Researcher: The target is a DUF6265 domain-containing protein from Sphingomonas.

Target sequence: MLLLLASLTLDARQPDLGWLAGHWCTEPKNGTVICDSWAPMDKGVMHGKNISRTGGTVRTNETMTITVDELGMVFHAEPANQAPGDFRMATFDPAARSVTFEERSHDYPQRVRYRREGEKLLAEISMLDGSKAVRWTFHRTLE

Starting binder sequence: EIEEAKEKIKKAIQEEYPGAEIEFDEDDTGHVHTGILTIGDDEYDFLGYVDKSTEKVRFYILN

Here is the predicted structure of the unmutated complex.
Amino acid sequence: MLLLLASLTLDARQPDLGWLAGHWCTEPKNGTVICDSWAPMDKGVMHGKNISRTGGTVRTNETMTITVDELGMVFHAEPANQAPGDFRMATFDPAARSVTFEERSHDYPQRVRYRREGEKLLAEISMLDGSKAVRWTFHRTLE
Amino acid sequence: EIEEAKEKIKKAIQEEYPGAEIEFDEDDTGHVHTGILTIGDDEYDFLGYVDKSTEKVRFYILN
């Protein structure tokens, strides 16, 4: 009985990435819009997709998942033409609505970071120390 | 070699953006390369590397 109650209490403390769910697109740049979409967490998995849209042509750049396990969360990336990669959650700040996933053994990126600011989603990839960063500012969209 | 990687990155960018001009940062000796990409009249920063496991290029246009 007490062990079951303790287990339920620990489950109630799992990170909540509900703020990440949605459809997120950049402003057009050189005729191209980049969009992230994230489905809500369902049965311990969030599914994501990154696309580019240029002149009515859509290209899928990457598919992703965030999976919950006993140690926390894992970001799994499957880029269209590269090896898949896993990044374990390294930091989580629910008040700031930010999360960082890291894997020091990758060549690049070693760190994936998301932060939500209202209707903006800020994404960053980099080396582990923050160098060689690539950043996107996404705005929430209906699609 | 670093120069071979830079040539692969340049070629991959030019396949997607024909006629683009690429200039690598002179002090960039690491695995992840950066520089200036000119498409038409517009300049962008870029970042690119050759993925060690697949030997394929990945690049990003920054800004």

Modeller: All structures and binding changes here come from a model's predictions and scoring, with nothing measured in the lab.

Researcher: What happens if the binder changes from S to R at position 53 and Y to H at position 60?

Modeller: Predicted affinity falls. Binder R53 gains contacts with target A83 and the P84 backbone. On the binder's fourth strand, H60 meets target I125, V134 and W136 as tyrosine does, but a smaller, more polar ring may suit that hydrophobic patch less well. The starting binder remains the parent sequence.

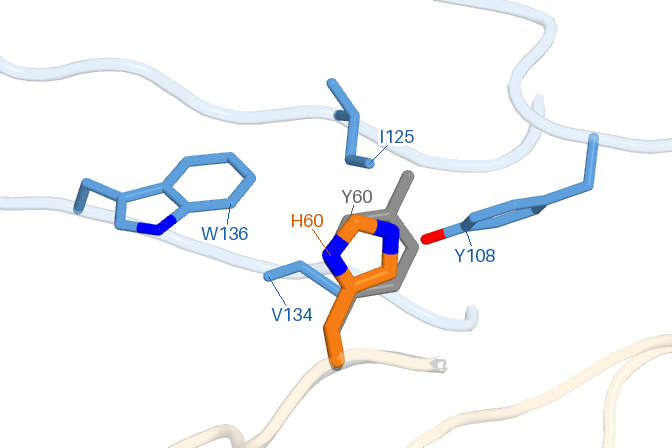
Y to H at binder position 60, with the old side chain gray, the new one orange, and target Y108, I125, V134 and W136 blue. The close-ups each come from a single predicted structure, whose polar contacts are dashed; a bond that most other predictions lack is treated as absent in the text.

Researcher: How about V to D at position 32, I to L at 39 and K to V at 56?

Modeller: That variant is far inferior by the score, and its placement is too uncertain to read contacts from. In the parent sequence, loop residue V32 rests against target Y108 and K132. Putting a charge there could be costly, though the three mutations cannot be separated.

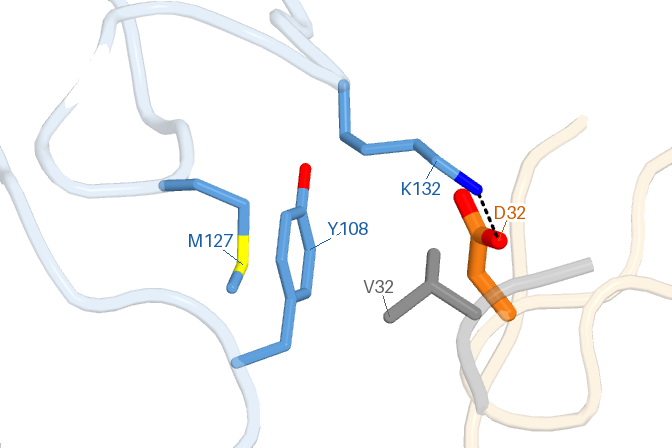
V to D at binder position 32, with target Y108, M127 and K132.

Researcher: And S to Q at position 53 with K to N at 56?

Modeller: Predicted affinity rises, and this becomes the parent sequence. Both old side chains only graze the target loop from N81 to A83. Now binder Q53 lies against target A83, while binder N56 hydrogen bonds to the backbone of target N81 and, through its own backbone, to Q82. The short amide seems to fit this loop closely, but either mutation could be responsible.

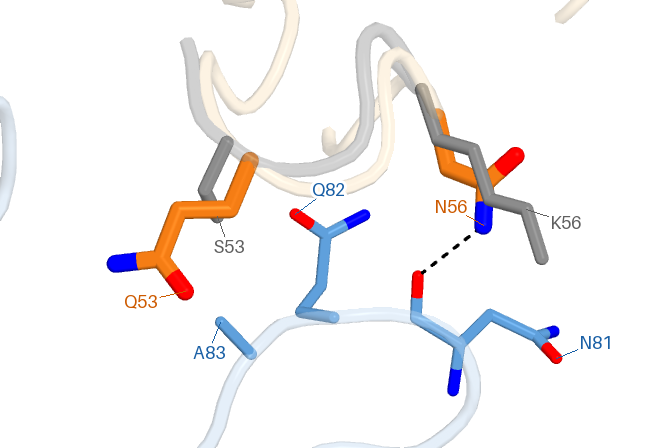
K to N at binder position 56 and S to Q at 53, with target N81, Q82 and A83.

Researcher: On that parent sequence, what do E to I at position 16 and T to K at 29 do?

Modeller: They are computed to be unfavorable. E16, on the binder's helix, forms a salt bridge with target R59, and here isoleucine makes no lasting contact in its place. Binder position 29 has no stable contact either way, so the lost charge pair is the likelier cause.

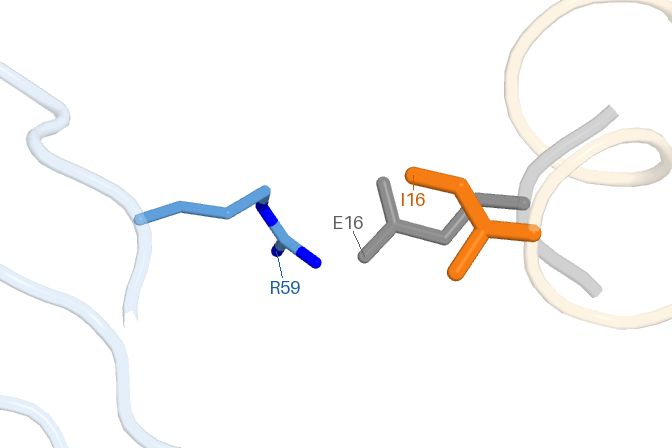
E to I at binder position 16, with target R59.

Researcher: What if E to I at position 16 comes with D to E at 42?

Modeller: Predicted affinity falls again. Neither acid at binder position 42, on the third strand, engages the target consistently. The bridge to target R59 is once more lost without replacement, which suggests that it contributes.

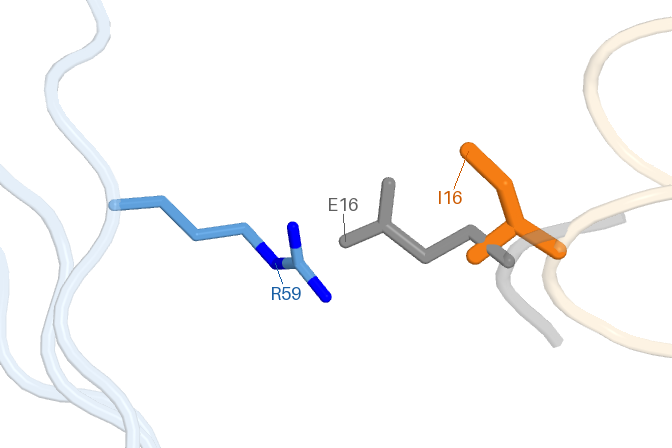
E to I at binder position 16, shown alongside target R59.

Researcher: What about Y to E at position 17, Y to R at 44 and Y to F at 49?

Modeller: The variant is inferior by the score. Binder F49 still sits against target Y108, but lacks the hydroxyl to bond with its backbone. Binder R44 only brushes target N30, where tyrosine packs, and position 17 loses its faint contact with that residue. Any of these losses might matter.

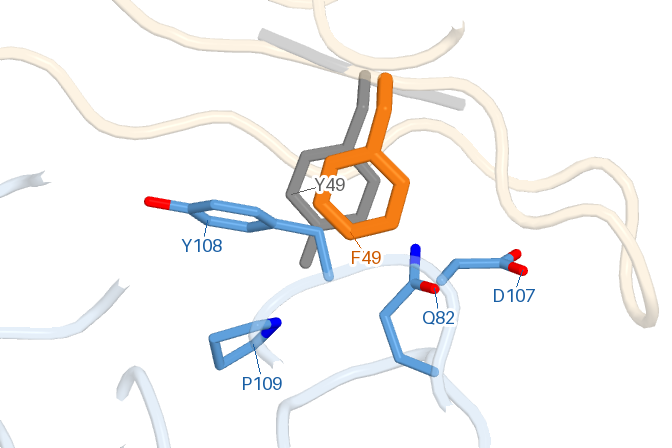
Y to F at binder position 49, with target Q82, D107, Y108 and P109.

Researcher: Suppose we take E to D at position 16, R to H at 58 and I to V at 61.

Modeller: Predicted affinity falls sharply. Binder D16, being shorter, no longer pairs with target R59. Binder H58 hydrogen bonds to target Q82 but gives up arginine's salt bridge to target E62. Position 61 has little contact to lose, so the broken charge pairs are the probable explanation.

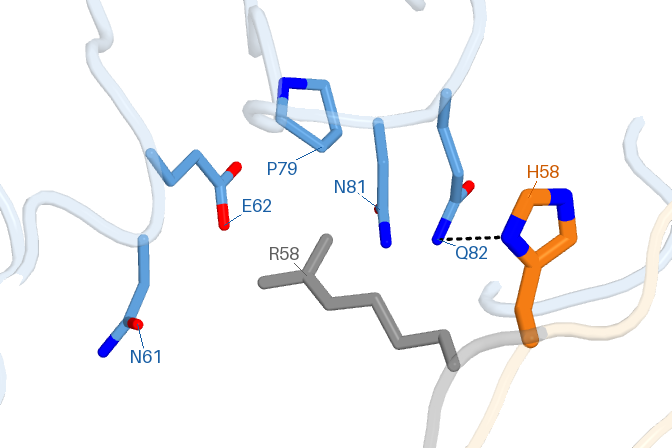
R to H at binder position 58, with target N61, E62, P79, N81 and Q82.

Researcher: How do T to D at position 34, V to L at 57 and L to G at 62 fare?

Modeller: They are about level by the score, so the parent sequence stays. Binder G62 gives up leucine's packing against target V134, and L57 loses a backbone hydrogen bond to target Q82. The binder shifts, and its D34 forms a salt bridge with target K132, perhaps offsetting those losses.

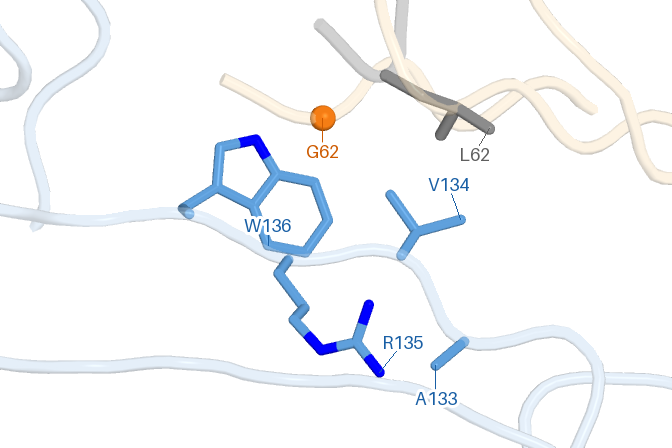
L to G at binder position 62, with target A133, V134, R135 and W136.

Researcher: And E to I at position 16 with V to P at 57?

Modeller: Predicted affinity is essentially unchanged, and neither mutation is kept. This time binder I16 lies against target R59, which may make up for the salt bridge. Binder P57 preserves the backbone hydrogen bond to target Q82, as proline's carbonyl can still accept one.

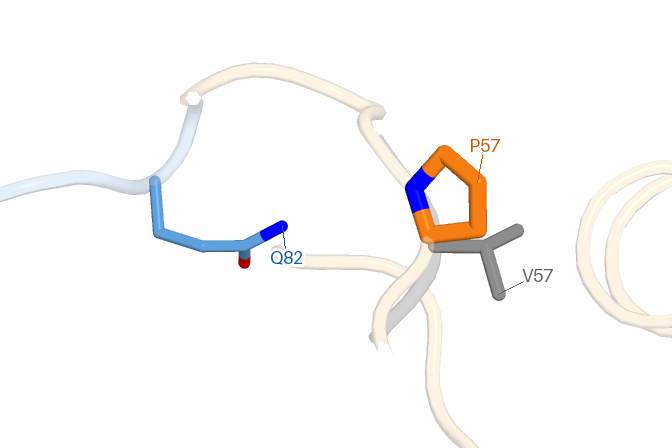
V to P at binder position 57, with target Q82.

Researcher: What comes of Y to N at position 49 and N to H at 56?

Modeller: The pair is computed to be strongly unfavorable. Binder N49 still touches target Y108 but loses the bond to its backbone, and binder H56 loses the hydrogen bonds to target N81 and Q82. The binder also shifts, plausibly because both anchors loosen together.

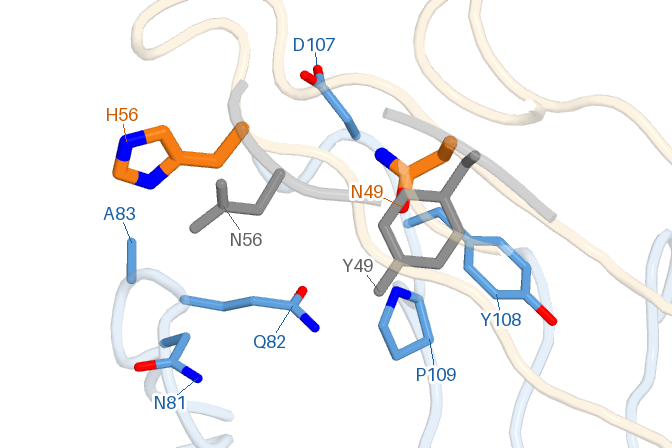
Y to N at binder position 49 and N to H at 56, with target N81, Q82, A83, D107, Y108 and P109.

Researcher: What about L to G at position 47 with K to E at 52?

Modeller: Predicted affinity falls steeply, and no reliable binding arrangement emerges. In the parent sequence, third-strand L47 nestles among target Y108, K132 and V134, while loop residue K52 meets target D107. Glycine would leave a hollow and glutamate would set acid beside acid; either could explain the result.

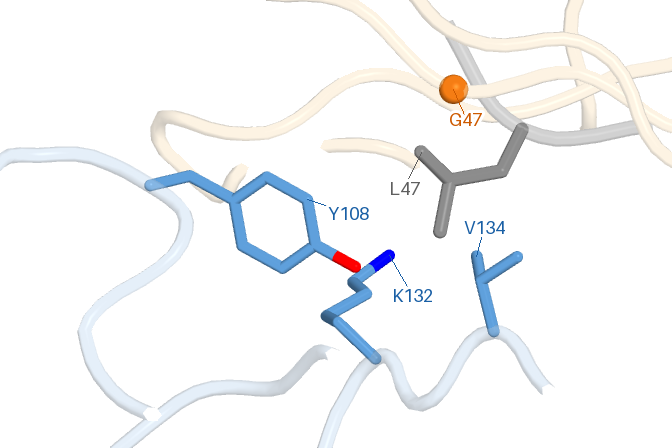
L to G at binder position 47, with target Y108, K132 and V134.

Researcher: How does E to Q at position 16 with N to K at 56 compare?

Modeller: It is far inferior by the score. The binder's neutral Q16 loses the bridge to target R59. Binder K56 still touches target N81 but lacks asparagine's hydrogen bonds, and neighboring binder V57 loses its bond to target Q82. Both sites probably contribute.

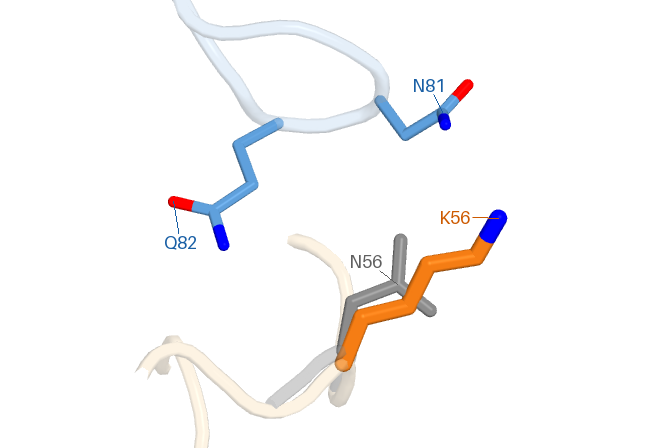
N to K at binder position 56, with target N81 and Q82.

Researcher: And T to A at position 54 with N to E at 56?

Modeller: That is computed to be highly unfavorable, with no trustworthy placement of the binder. In the parent sequence, T54 leans on target Q82 and A83, and N56 bonds to the same loop. Trimming one while lengthening and charging the other may undo that grip.

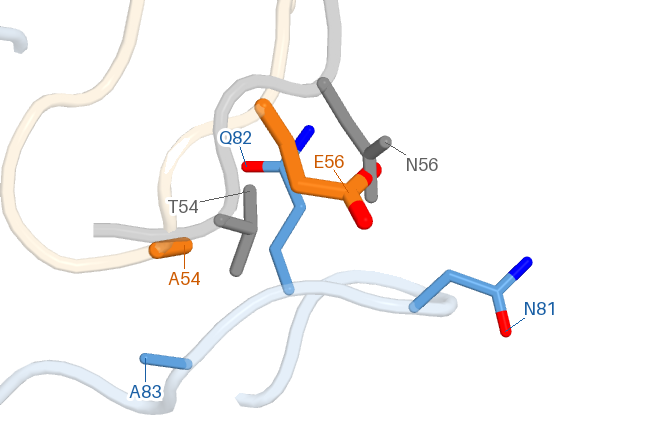
T to A at binder position 54 and N to E at 56, with target N81, Q82 and A83.

Researcher: What happens with V to I at position 32, V to P at 57 and N to D at 63?

Modeller: The variant is superior by the score and becomes the parent sequence. The binder's larger I32 reaches target M127 as well as Y108 and K132, though valine's backbone bond to K132 goes. Binder P57 keeps the bond to target Q82, and terminal D63 trades a backbone bond to target K29 for a salt bridge. Binder K52 also pairs with target D107. Fuller packing and matched charges may both help, but no mutation is isolated.

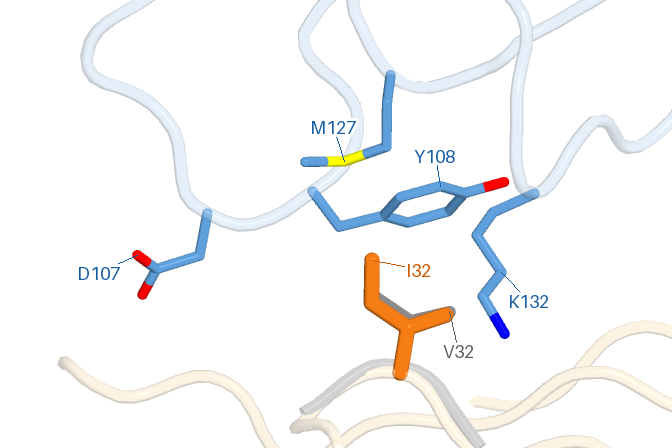
V to I at binder position 32, with target D107, Y108, M127 and K132.

Researcher: From there, what about I to L at position 32, R to L at 58 and I to V at 61?

Modeller: Predicted affinity falls. Binder L32 keeps isoleucine's partners, and V61 gains a backbone bond to target K29. Binder L58 still touches target Q82 but cannot pair with E62. As with histidine there, the missing salt bridge is the likely cost.

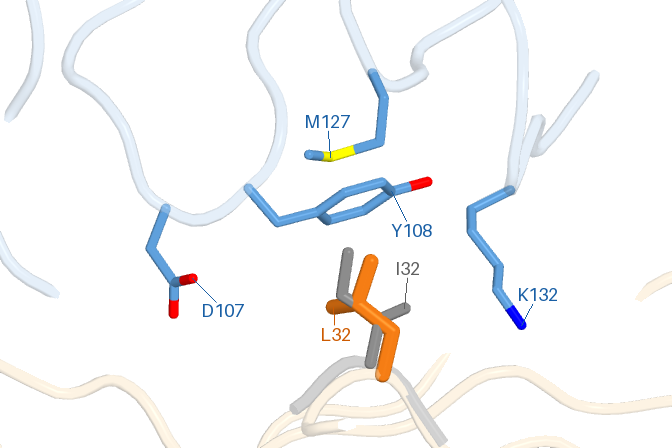
I to L at binder position 32, with target D107, Y108, M127 and K132.

Researcher: And I to V at position 32, Q to A at 53 and N to K at 56?

Modeller: Together they are computed to be unfavorable. Binder V32 regains its backbone bond to target K132 but no longer reaches M127. Binder A53 scarcely meets target A83, and binder K56 loses hold of target N81. Thinner contact in both regions may account for it.

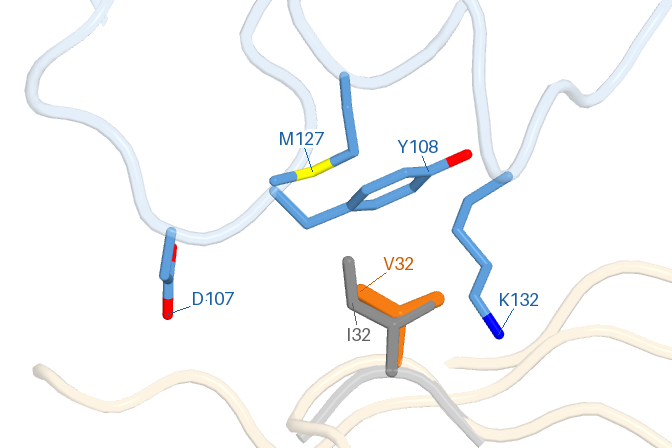
I to V at binder position 32, with target D107, Y108, M127 and K132.

Researcher: What do E to I at position 16, D to E at 42 and Y to F at 60 give?

Modeller: Predicted affinity holds about steady, and the parent sequence is retained. Binder F60 covers target I125, V134 and W136 as tyrosine does, suggesting that the hydroxyl is dispensable. Binder I16 again replaces the salt bridge with packing against target R59, and position 42 stays peripheral.

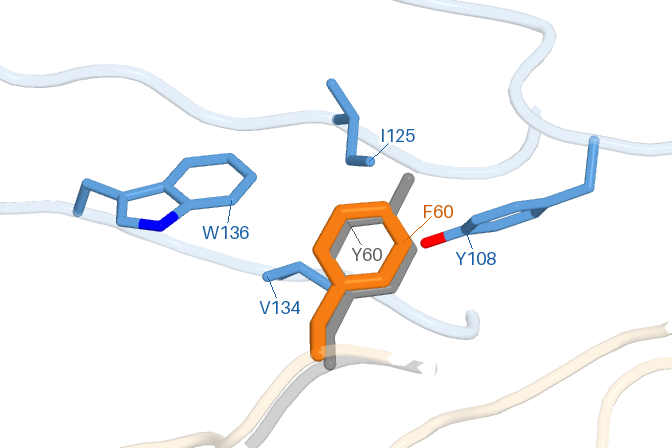
Y to F at binder position 60, with target Y108, I125, V134 and W136.

Researcher: How about H to N at position 31 with N to T at 56?

Modeller: This variant is inferior by the score. Binder loop residue N31 loses histidine's hydrogen bond to the backbone of target D107. Binder T56 keeps the bonds to target N81 and Q82 but packs less against N81, and binder P57 loses its bond to Q82. Either mutation could carry the cost.

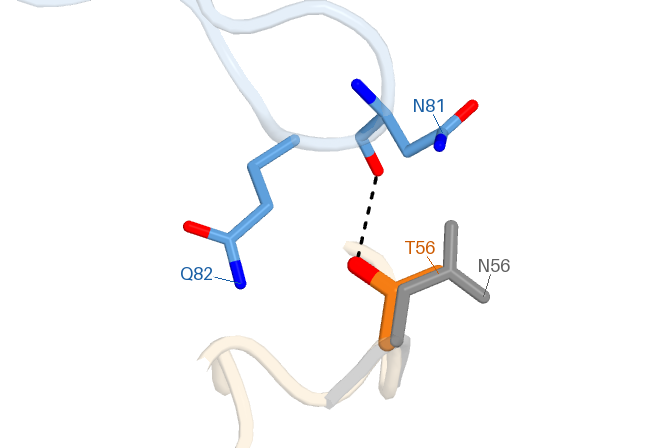
N to T at binder position 56, with target N81 and Q82.

Researcher: Which design is best overall?

Modeller: The one combining V to I at position 32, S to Q at 53, K to N at 56, V to P at 57 and N to D at 63. Its predicted affinity is far above the starting binder's, and its interface is modelled with confidence.

Final sequence: EIEEAKEKIKKAIQEEYPGAEIEFDEDDTGHIHTGILTIGDDEYDFLGYVDKQTENPRFYILD

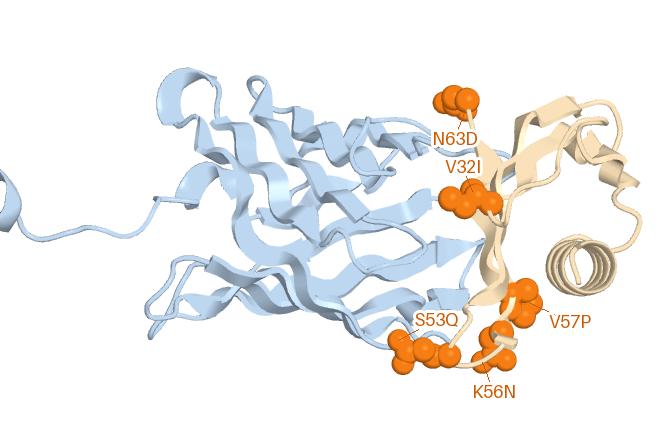
The whole final complex, with the target pale blue, the binder pale orange and side chains that differ from the start as orange spheres.

Researcher: So what does this target want from a binder?

Modeller: Since the mutations come in groups, each preference is an inference. The predictions favor nonpolar side chains over the target surface formed by Y108, I125, M127, K132, V134 and W136: isoleucine at binder position 32, leucine at 47, tyrosine at 49, and tyrosine or phenylalanine at 60. Along the target loop from N81 to A83, they favor neutral polar residues, especially binder N56, supported by Q53, T54 and a backbone bond from valine or proline at 57.

Around these, they favor complementary charges: binder R58 with target E62, binder K52 with target D107, and binder D63 with target K29. Binder position 16 appears to need contact with target R59, through glutamate or, less dependably, isoleucine.

They weigh against variants with an acid at binder position 32 or 52, glycine at 47, histidine at 60, or replacements for H31, Y49, N56 or R58.